Designing a nanobody against a DUF433 protein

A tryptophan stands out from one helix of our target, a DUF433 domain-containing protein from Nostocales. Beside it lies a tyrosine, and around the pair spreads a largely helical surface of nonpolar and charged side chains. Our binder is a nanobody of 125 residues. All structures and outcomes here come from a structure prediction model, and real binding may differ.

Target: MATATNIGTLVTCSPDINNGRPVITGTKTSVSRVVVLYKQGANAEEIARRISHLNLAQVYAALAYYHVNRHQIETELAQAEAEYWNLAELHSQKDKNTDE

Starting nanobody: QVQLQESGGGLVQAGGSLRLSCAASGRTSGLKVMGWFRKAPGKEREFVAAINWKGDKTYYADSVKGRFAFSRDNAKNTVYLQMNSLKPEDTAVYYCVAAYYAFTLLSDYDDVAYWGQGTQVTVSS

Here is the predicted structure of the unmutated complex.
Amino acid sequence: MATATNIGTLVTCSPDINNGRPVITGTKTSVSRVVVLYKQGANAEEIARRISHLNLAQVYAALAYYHVNRHQIETELAQAEAEYWNLAELHSQKDKNTDE
Amino acid sequence: QVQLQESGGGLVQAGGSLRLSCAASGRTSGLKVMGWFRKAPGKEREFVAAINWKGDKTYYADSVKGRFAFSRDNAKNTVYLQMNSLKPEDTAVYYCVAAYYAFTLLSDYDDVAYWGQGTQVTVSS
């Protein structure tokens, strides 16, 4: 008679989903997105209001995952930042060099 | 904790120029990027331009590339958007933004950390 949810099932980390980056199970929302809002000063209740398809348990699960896997998530954030500026540079260089 | 003060909006004829300014104050340490978005009536909010905190990397939306130039005055924590060859389609409220991660400017606008109050730019034909 076990109806309790295993909290670990609230986050999915699979090679086939989000390039292996952790997501909240059953959603497209990454743990990293929750972490960005948290690091900007939002608490879990504010995050759940902003990402309205998440409940509070899902938000806390993502934050718990971050605190256990801090290096992994910080690396993902740094990579996303670098990717942004790489795309910006390619976009600028393409326009300067193209007669296409 | 961070306040963004825009200025420089107004009414201008098509083909004219305006320079928008945005001064950042408060606890600005840790910010990595400043940018501009715009919102025209009946249209979705649109990315315009971004500049990194150092001021040496910029990114422009295709609709403004070649006409707008973004720069930063590091001494004053102020950014400038020089808008040239203005078109009626550029009419919008322009919002200064600041963020801890530049990627938040492209993915989900709700994740951007700070927004200014907006300044109206009206381009008449």

Numbering runs sequentially along each chain, with no antibody scheme. The nanobody's CDR2 loop faces the target's Trp85 and Tyr84, while CDR3 reaches across to Val36, Leu77 and Arg33. Each candidate is built on the baseline, the best design so far, and compared with it. Replacements are always in the binder.

We begin with Y101W/A113I, both in CDR3. Tyr101 rests on the target's Val36 and Leu77, and Ala113 has no lasting contact. The predicted outcome is a loss of binding. Trp101 adds contact with the target's Lys39 and Gln40, and Ile113 makes a backbone hydrogen bond to its Arg50. These gains do not explain the loss, and they show that touching more need not mean fitting better.

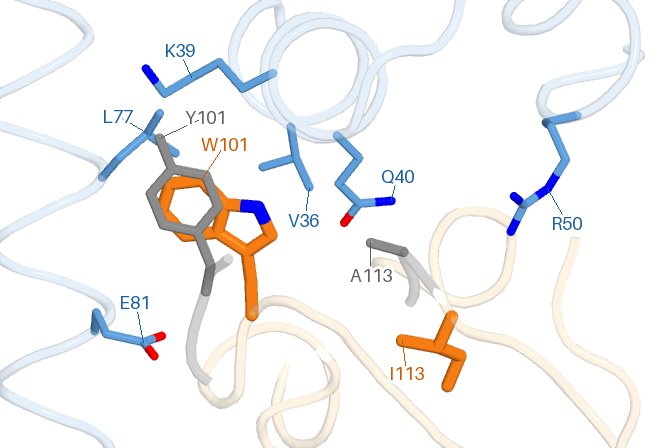
Y101W/A113I near the target's Val36, Lys39, Gln40, Arg50 and Leu77, with old side chains gray, new ones orange and target residues blue. In every panel, a dashed line is a polar contact in that particular model; the discussion ignores those that don't recur across predictions.

In F103L/D111G, the binder's Phe103 starts against the target's Leu77, Ala80 and Glu81, and Asp111 forms a salt bridge with its Arg33. The modelled grip loosens greatly, and the nanobody cannot be placed reliably. Losing an aromatic ring and a charge pair together could be the cause, though we cannot divide the blame.

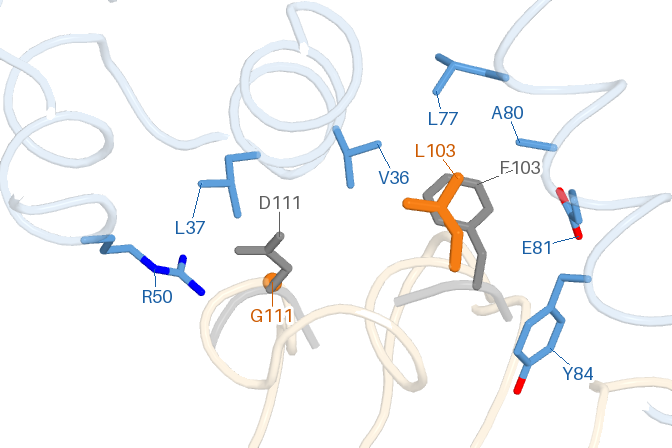
F103L/D111G with the target's Val36, Leu37, Arg50, Leu77, Ala80 and Glu81.

F103V/L106D shrinks the same phenylalanine and replaces Leu106, which leans on the target's Tyr84. This variant is predicted to bind far worse, with no dependable position on the target. Valine covers less surface, and a carboxylate beside an aromatic ring may be costly to strip of water.

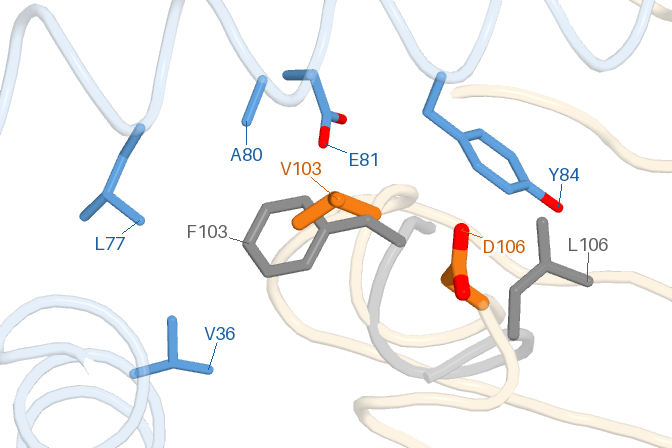
F103V/L106D with the target's Val36, Leu77, Ala80, Glu81 and Tyr84.

I51T/D108N works at the margins: the binder's Ile51, in CDR2, grazes the target's Trp85, and Asp108, in CDR3, grazes Arg33. The computed outcome is a loss of binding. Thr51 still brushes Trp85, while Asn108 has no stable contact. Removing a negative charge near arginine may matter, but such faint contacts explain little.

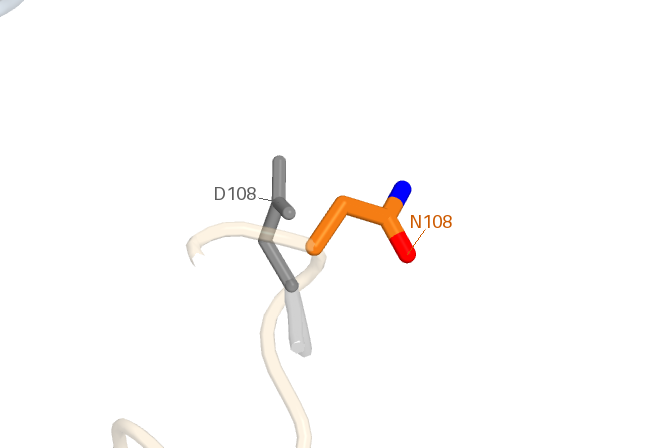
D108N, with the old binder laid onto the new pose and no target residue near enough to draw.

Consider Y59F/L105I. In CDR2, Tyr59 lies against the target's Tyr84, Ala88 and His91, and in CDR3, Leu105 only skims Tyr84. The predicted grip loosens. Ile105 skims it too, but Phe59 loses Tyr84 while keeping its other neighbors. Phenylalanine lacks only tyrosine's hydroxyl, so a polar group may be useful here.

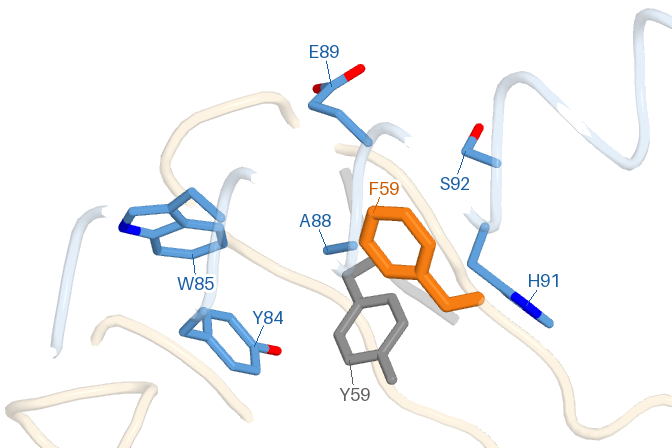
Y59F with the target's Tyr84, Trp85, Ala88 and His91.

K57R/Y59N changes that tyrosine along with its CDR2 neighbor Lys57, which lies on the target's Trp85. The variant is predicted to bind better and becomes the baseline. Arg57 stays on Trp85 and adds a salt bridge to the target's Glu89. Asn59 gives up His91, keeps Tyr84 and Ala88, and hydrogen bonds to Tyr84. Arginine's flat, charged end suits an aromatic ring near an acid, and asparagine supplies a polar group, so either may contribute.

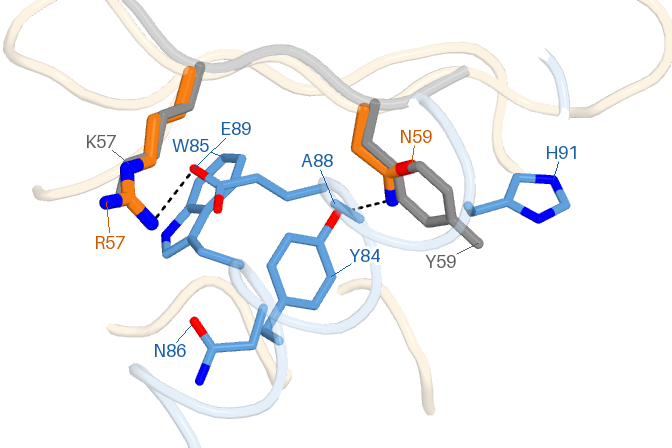
K57R/Y59N with the target's Tyr84, Trp85, Ala88, Glu89 and His91.

Y100L/F103V takes two rings out of CDR3. Tyr100 touches the target's Gln40, and Phe103 now covers Val36 as well as Leu77, Ala80 and Glu81. The predicted outcome is no real change in binding, so the baseline stays. Val103 retains Ala80 and makes a backbone hydrogen bond to Glu81. Leu100 meets Lys39 and Gln40, bonding to the latter through its backbone, and the binder's Asp111 reaches the target's Arg50 and Ile51. These gains may offset the lost ring at 103.

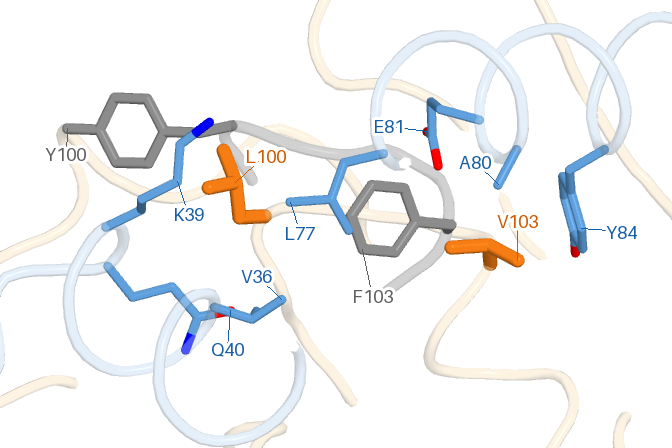
Y100L/F103V with the target's Val36, Lys39, Gln40, Leu77, Ala80 and Glu81.

Next comes N52H/Y101P. Asn52, in CDR2, sits against the target's Trp85, and in this baseline Tyr101 hydrogen bonds to Lys39 besides covering Val36 and Leu77. The modelled grip loosens sharply, leaving the arrangement of the complex uncertain. Proline removes the aromatic side chain and constrains the loop, while histidine may crowd Trp85.

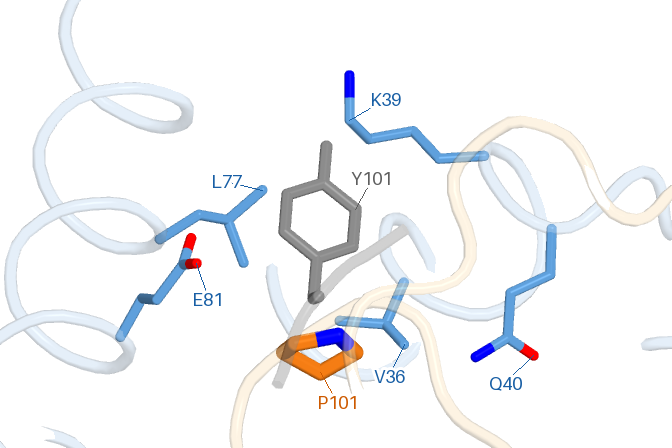
Y101P with the target's Val36, Lys39, Gln40, Leu77 and Glu81.

Y101F/F103G strips the hydroxyl from Tyr101, the partner of the target's Lys39, and the whole side chain from Phe103, which covers the patch around Leu77. This variant is expected to bind much worse. Phe101 still touches Val36, Lys39 and Leu77 but makes no hydrogen bond, and Gly103 merely brushes Tyr84. The uncovered patch and a more flexible loop are plausible causes, along with the missing bond.

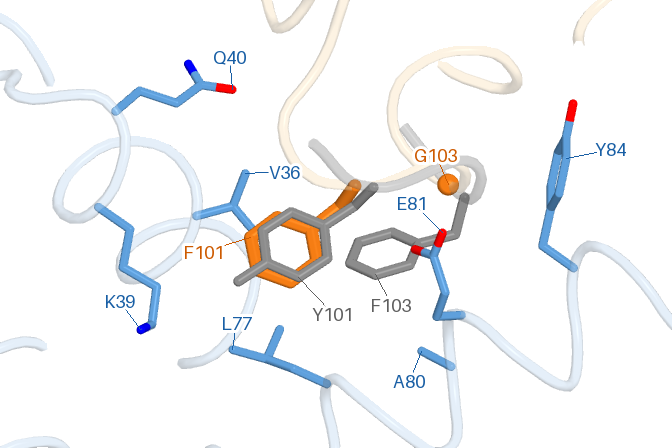
Y101F/F103G with the target's Val36, Lys39, Leu77, Ala80, Glu81 and Tyr84.

In R57I/A102I, the outgoing Arg57 engages the target's Trp85 and Glu89. Ala102, in CDR3, nestles against Tyr84 and Trp85 and bonds to Glu81 through its backbone. The computed outcome is a large loss of binding, with no trustworthy placement. Isoleucine cannot form a salt bridge at 57, and at 102 it may be too bulky for the space beside the rings.

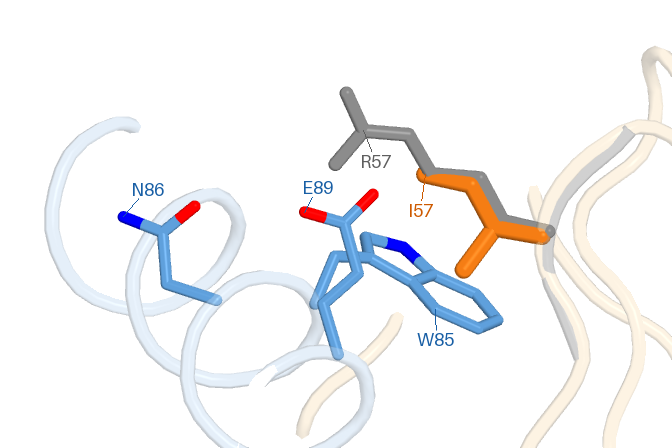
R57I, with the variant laid onto the earlier design's pose, near the target's Trp85, Asn86 and Glu89.

N52D/Y114A alters Asn52, next to the target's Trp85, and Tyr114, a CDR3 residue with no regular target contact. The predicted grip tightens, and both replacements enter the baseline. Asp52 remains on Trp85 and Ala114 stays clear of the target. Elsewhere, the binder's Val33 leaves Trp85, while Tyr100 gains contact with Lys39 and hydrogen bonds to Lys39 and Gln40. The benefit may be indirect, through a resettling of CDR3.

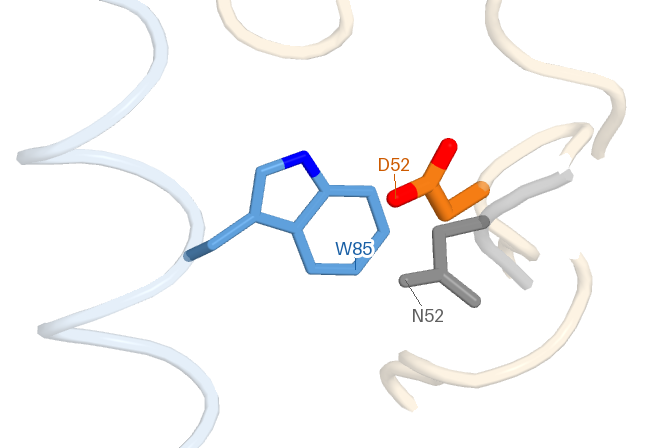
N52D beside the target's Trp85.

W53L/L106S replaces Trp53, a CDR2 residue without a persistent contact, and Leu106, which leans on the target's Tyr84. The variant is predicted to bind better and is carried forward. Leu53 remains off the target, Ser106 keeps Tyr84, and the binder's Asn59 sits more steadily against that ring, although Tyr100 loses its bond to the Lys39 backbone. The contacts give no clear reason, but position 106 apparently tolerates a small, neutral polar residue.

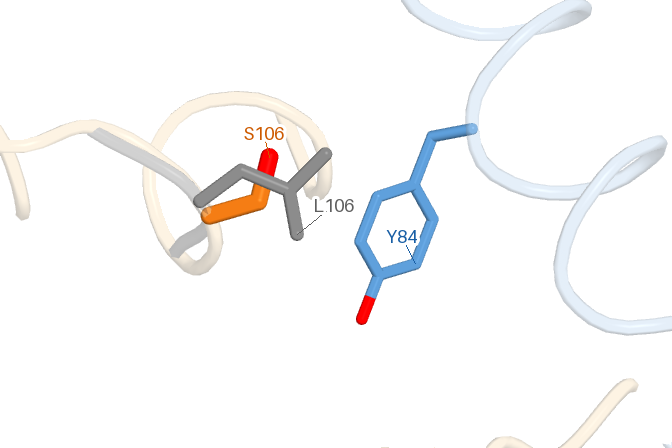
L106S beside the target's Tyr84.

Now take T58V/F103I. Thr58, in CDR2, lightly touches the target's Trp85 and Ala88, while Phe103 covers Val36, Leu77, Ala80 and Glu81. The modelled outcome is a large loss of binding. Val58 brushes only Trp85, and Ile103 keeps just a backbone hydrogen bond to Glu81. The binder's Ser106 also slips from Tyr84, and its framework Lys65 lies less closely on the target's Asp95. Isoleucine probably cannot span the patch as the ring does.

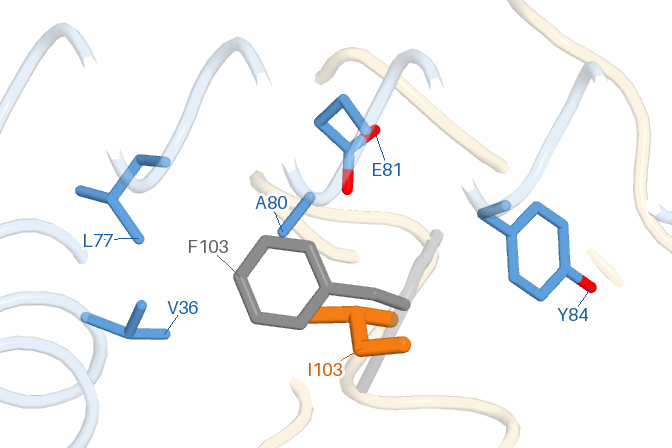
F103I with the target's Val36, Leu77, Ala80, Glu81 and Tyr84.

T58I/Y101W changes the same peripheral threonine and Tyr101, which now touches the target's Val36, Leu77 and Glu81 and hydrogen bonds to Lys39. The predicted grip loosens. Ile58 only grazes Trp85, and Asn59 draws back from Tyr84. Trp101 keeps all of tyrosine's neighbors but lacks the bond to Lys39, suggesting that a larger ring is no substitute for a well-placed hydroxyl.

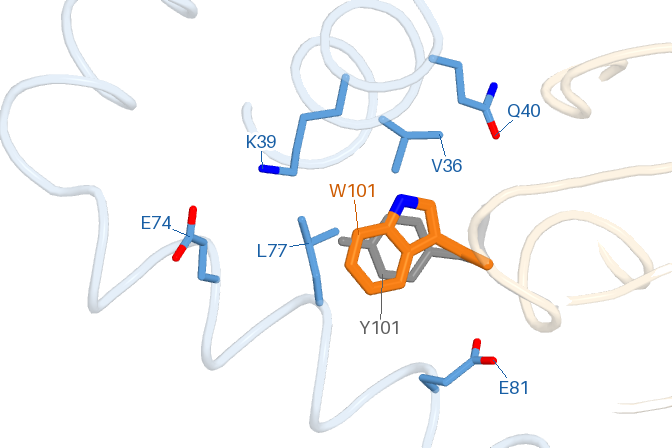
Y101W with the target's Val36, Lys39, Gln40, Leu77 and Glu81.

D52H/Y101I exchanges Asp52, against the target's Trp85, and Tyr101, between Val36, Lys39 and Leu77. This variant is expected to bind far worse, and its docking is unresolved. Isoleucine offers neither ring nor hydroxyl. Histidine at 52 has again arrived with a change at 101, so its own effect remains unknown.

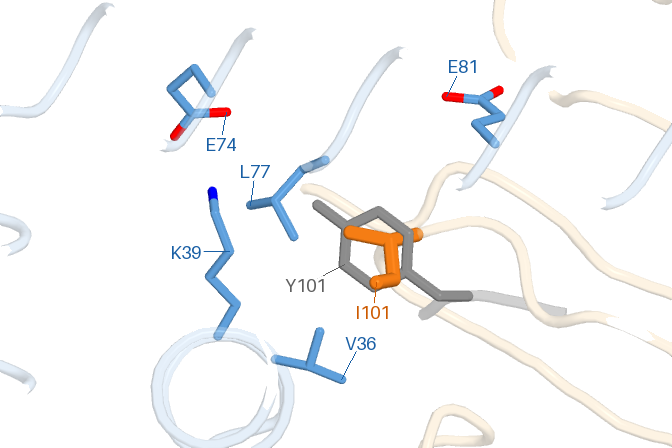
Y101I with the target's Val36, Lys39, Glu74, Leu77 and Glu81.

Y101R/F103I replaces both rings that share the target's Val36, Leu77 and Glu81. The predicted outcome is a severe loss of binding, and no reliable complex emerges. The patch presumably loses much of its cover, and arginine would bring positive charge close to the target's Lys39.

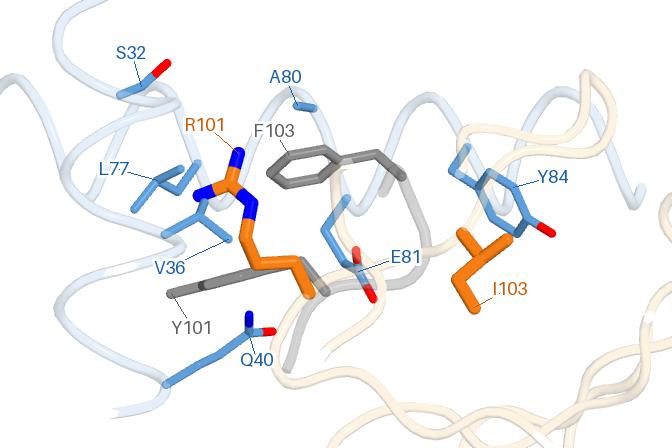
Y101R/F103I, with the variant laid onto the earlier design's pose, near the target's Val36, Gln40, Leu77, Ala80 and Glu81.

N59L/Y101H alters two hydrogen-bonding residues, Asn59 at the target's Tyr84 and Tyr101 at its Lys39. The computed grip loosens greatly. Leu59 touches only Ala88 and His101 only Lys39, and both bonds vanish. The binder's Lys65 loses its salt bridge to Asp95, and Tyr100 leaves Lys39. New contacts from its Arg27 to Gln40 and Leu105 to Tyr84 do not compensate. Leucine has no polar group, and histidine is likely too short and polar to cover Val36 and Leu77.

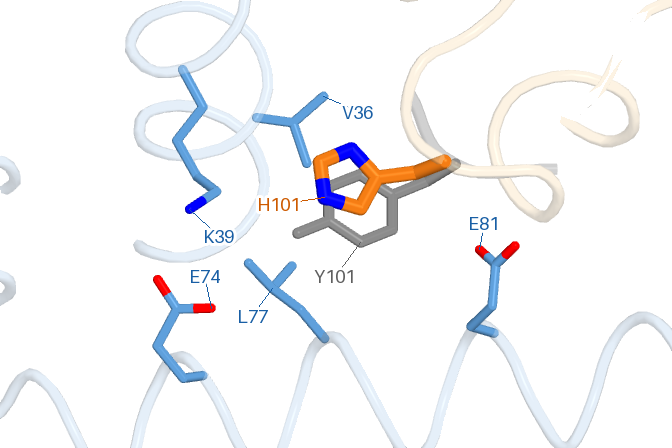
Y101H with the target's Val36, Lys39, Glu74, Leu77 and Glu81.

Y101W/F103L enlarges one residue and shrinks the other of the pair lying over the target's Val36 and Leu77. The variant is predicted to bind far worse and has no well-defined position. Bulk apparently cannot be traded between these places, perhaps because each ring fits its own part of the surface.

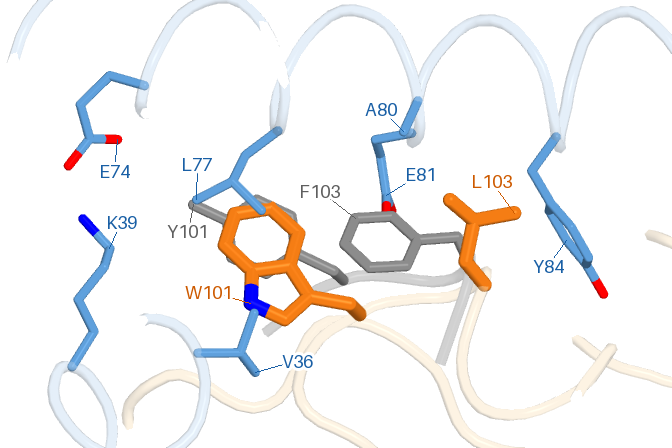
Y101W/F103L with the target's Val36, Lys39, Leu77, Ala80, Glu81 and Tyr84.

The best design therefore carries N52D/W53L/K57R/Y59N/L106S/Y114A. It is predicted to bind far better than the starting nanobody, with a confidently modelled interface.

Final nanobody: QVQLQESGGGLVQAGGSLRLSCAASGRTSGLKVMGWFRKAPGKEREFVAAIDLKGDRTNYADSVKGRFAFSRDNAKNTVYLQMNSLKPEDTAVYYCVAAYYAFTLSSDYDDVAAWGQGTQVTVSS

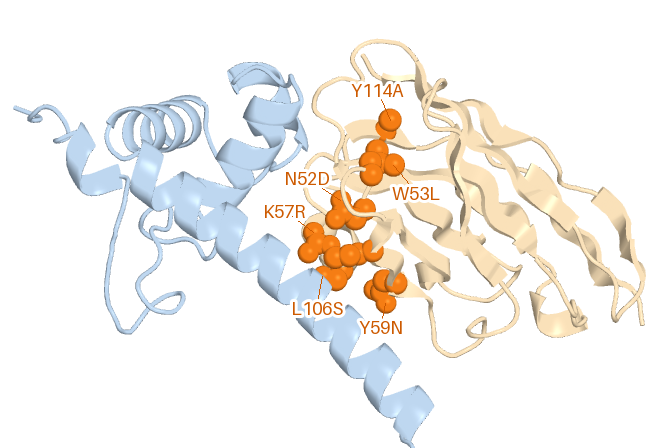
The whole final complex, with the target pale blue, the binder pale orange and side chains that differ from the start shown as orange spheres.

What does this target want? Because the replacements came in pairs, preferences at single positions are inferences. The predictions favor a CDR3 that lays Tyr101 and Phe103 over the target's Val36, Leu77, Ala80 and Glu81, with the tyrosine hydrogen bonding to Lys39. Between them they favor the small Ala102, tucked against Tyr84 and Trp85 with its backbone bonded to Glu81.

In CDR2, the predictions favor Asp52 and Arg57 against the target's Trp85, although the arginine's bridge to Glu89 does not persist in the final model. Around the target's Tyr84 they favor neutral polar residues, the binder's Asn59 and Ser106. At the edges, the binder's Asp111 and Lys65 pair with the target's Arg33 and Asp95, and Tyr100 meets Lys39 and Gln40.

The predictions argue against replacing Tyr101, since every candidate that does so fares worse, and against shrinking Phe103, which breaks even only as valine alongside Leu100. With less certainty, they also disfavor bulk at 102, purely nonpolar side chains at 57 to 59, a negative charge at 106, and removal of the acids at 108 and 111.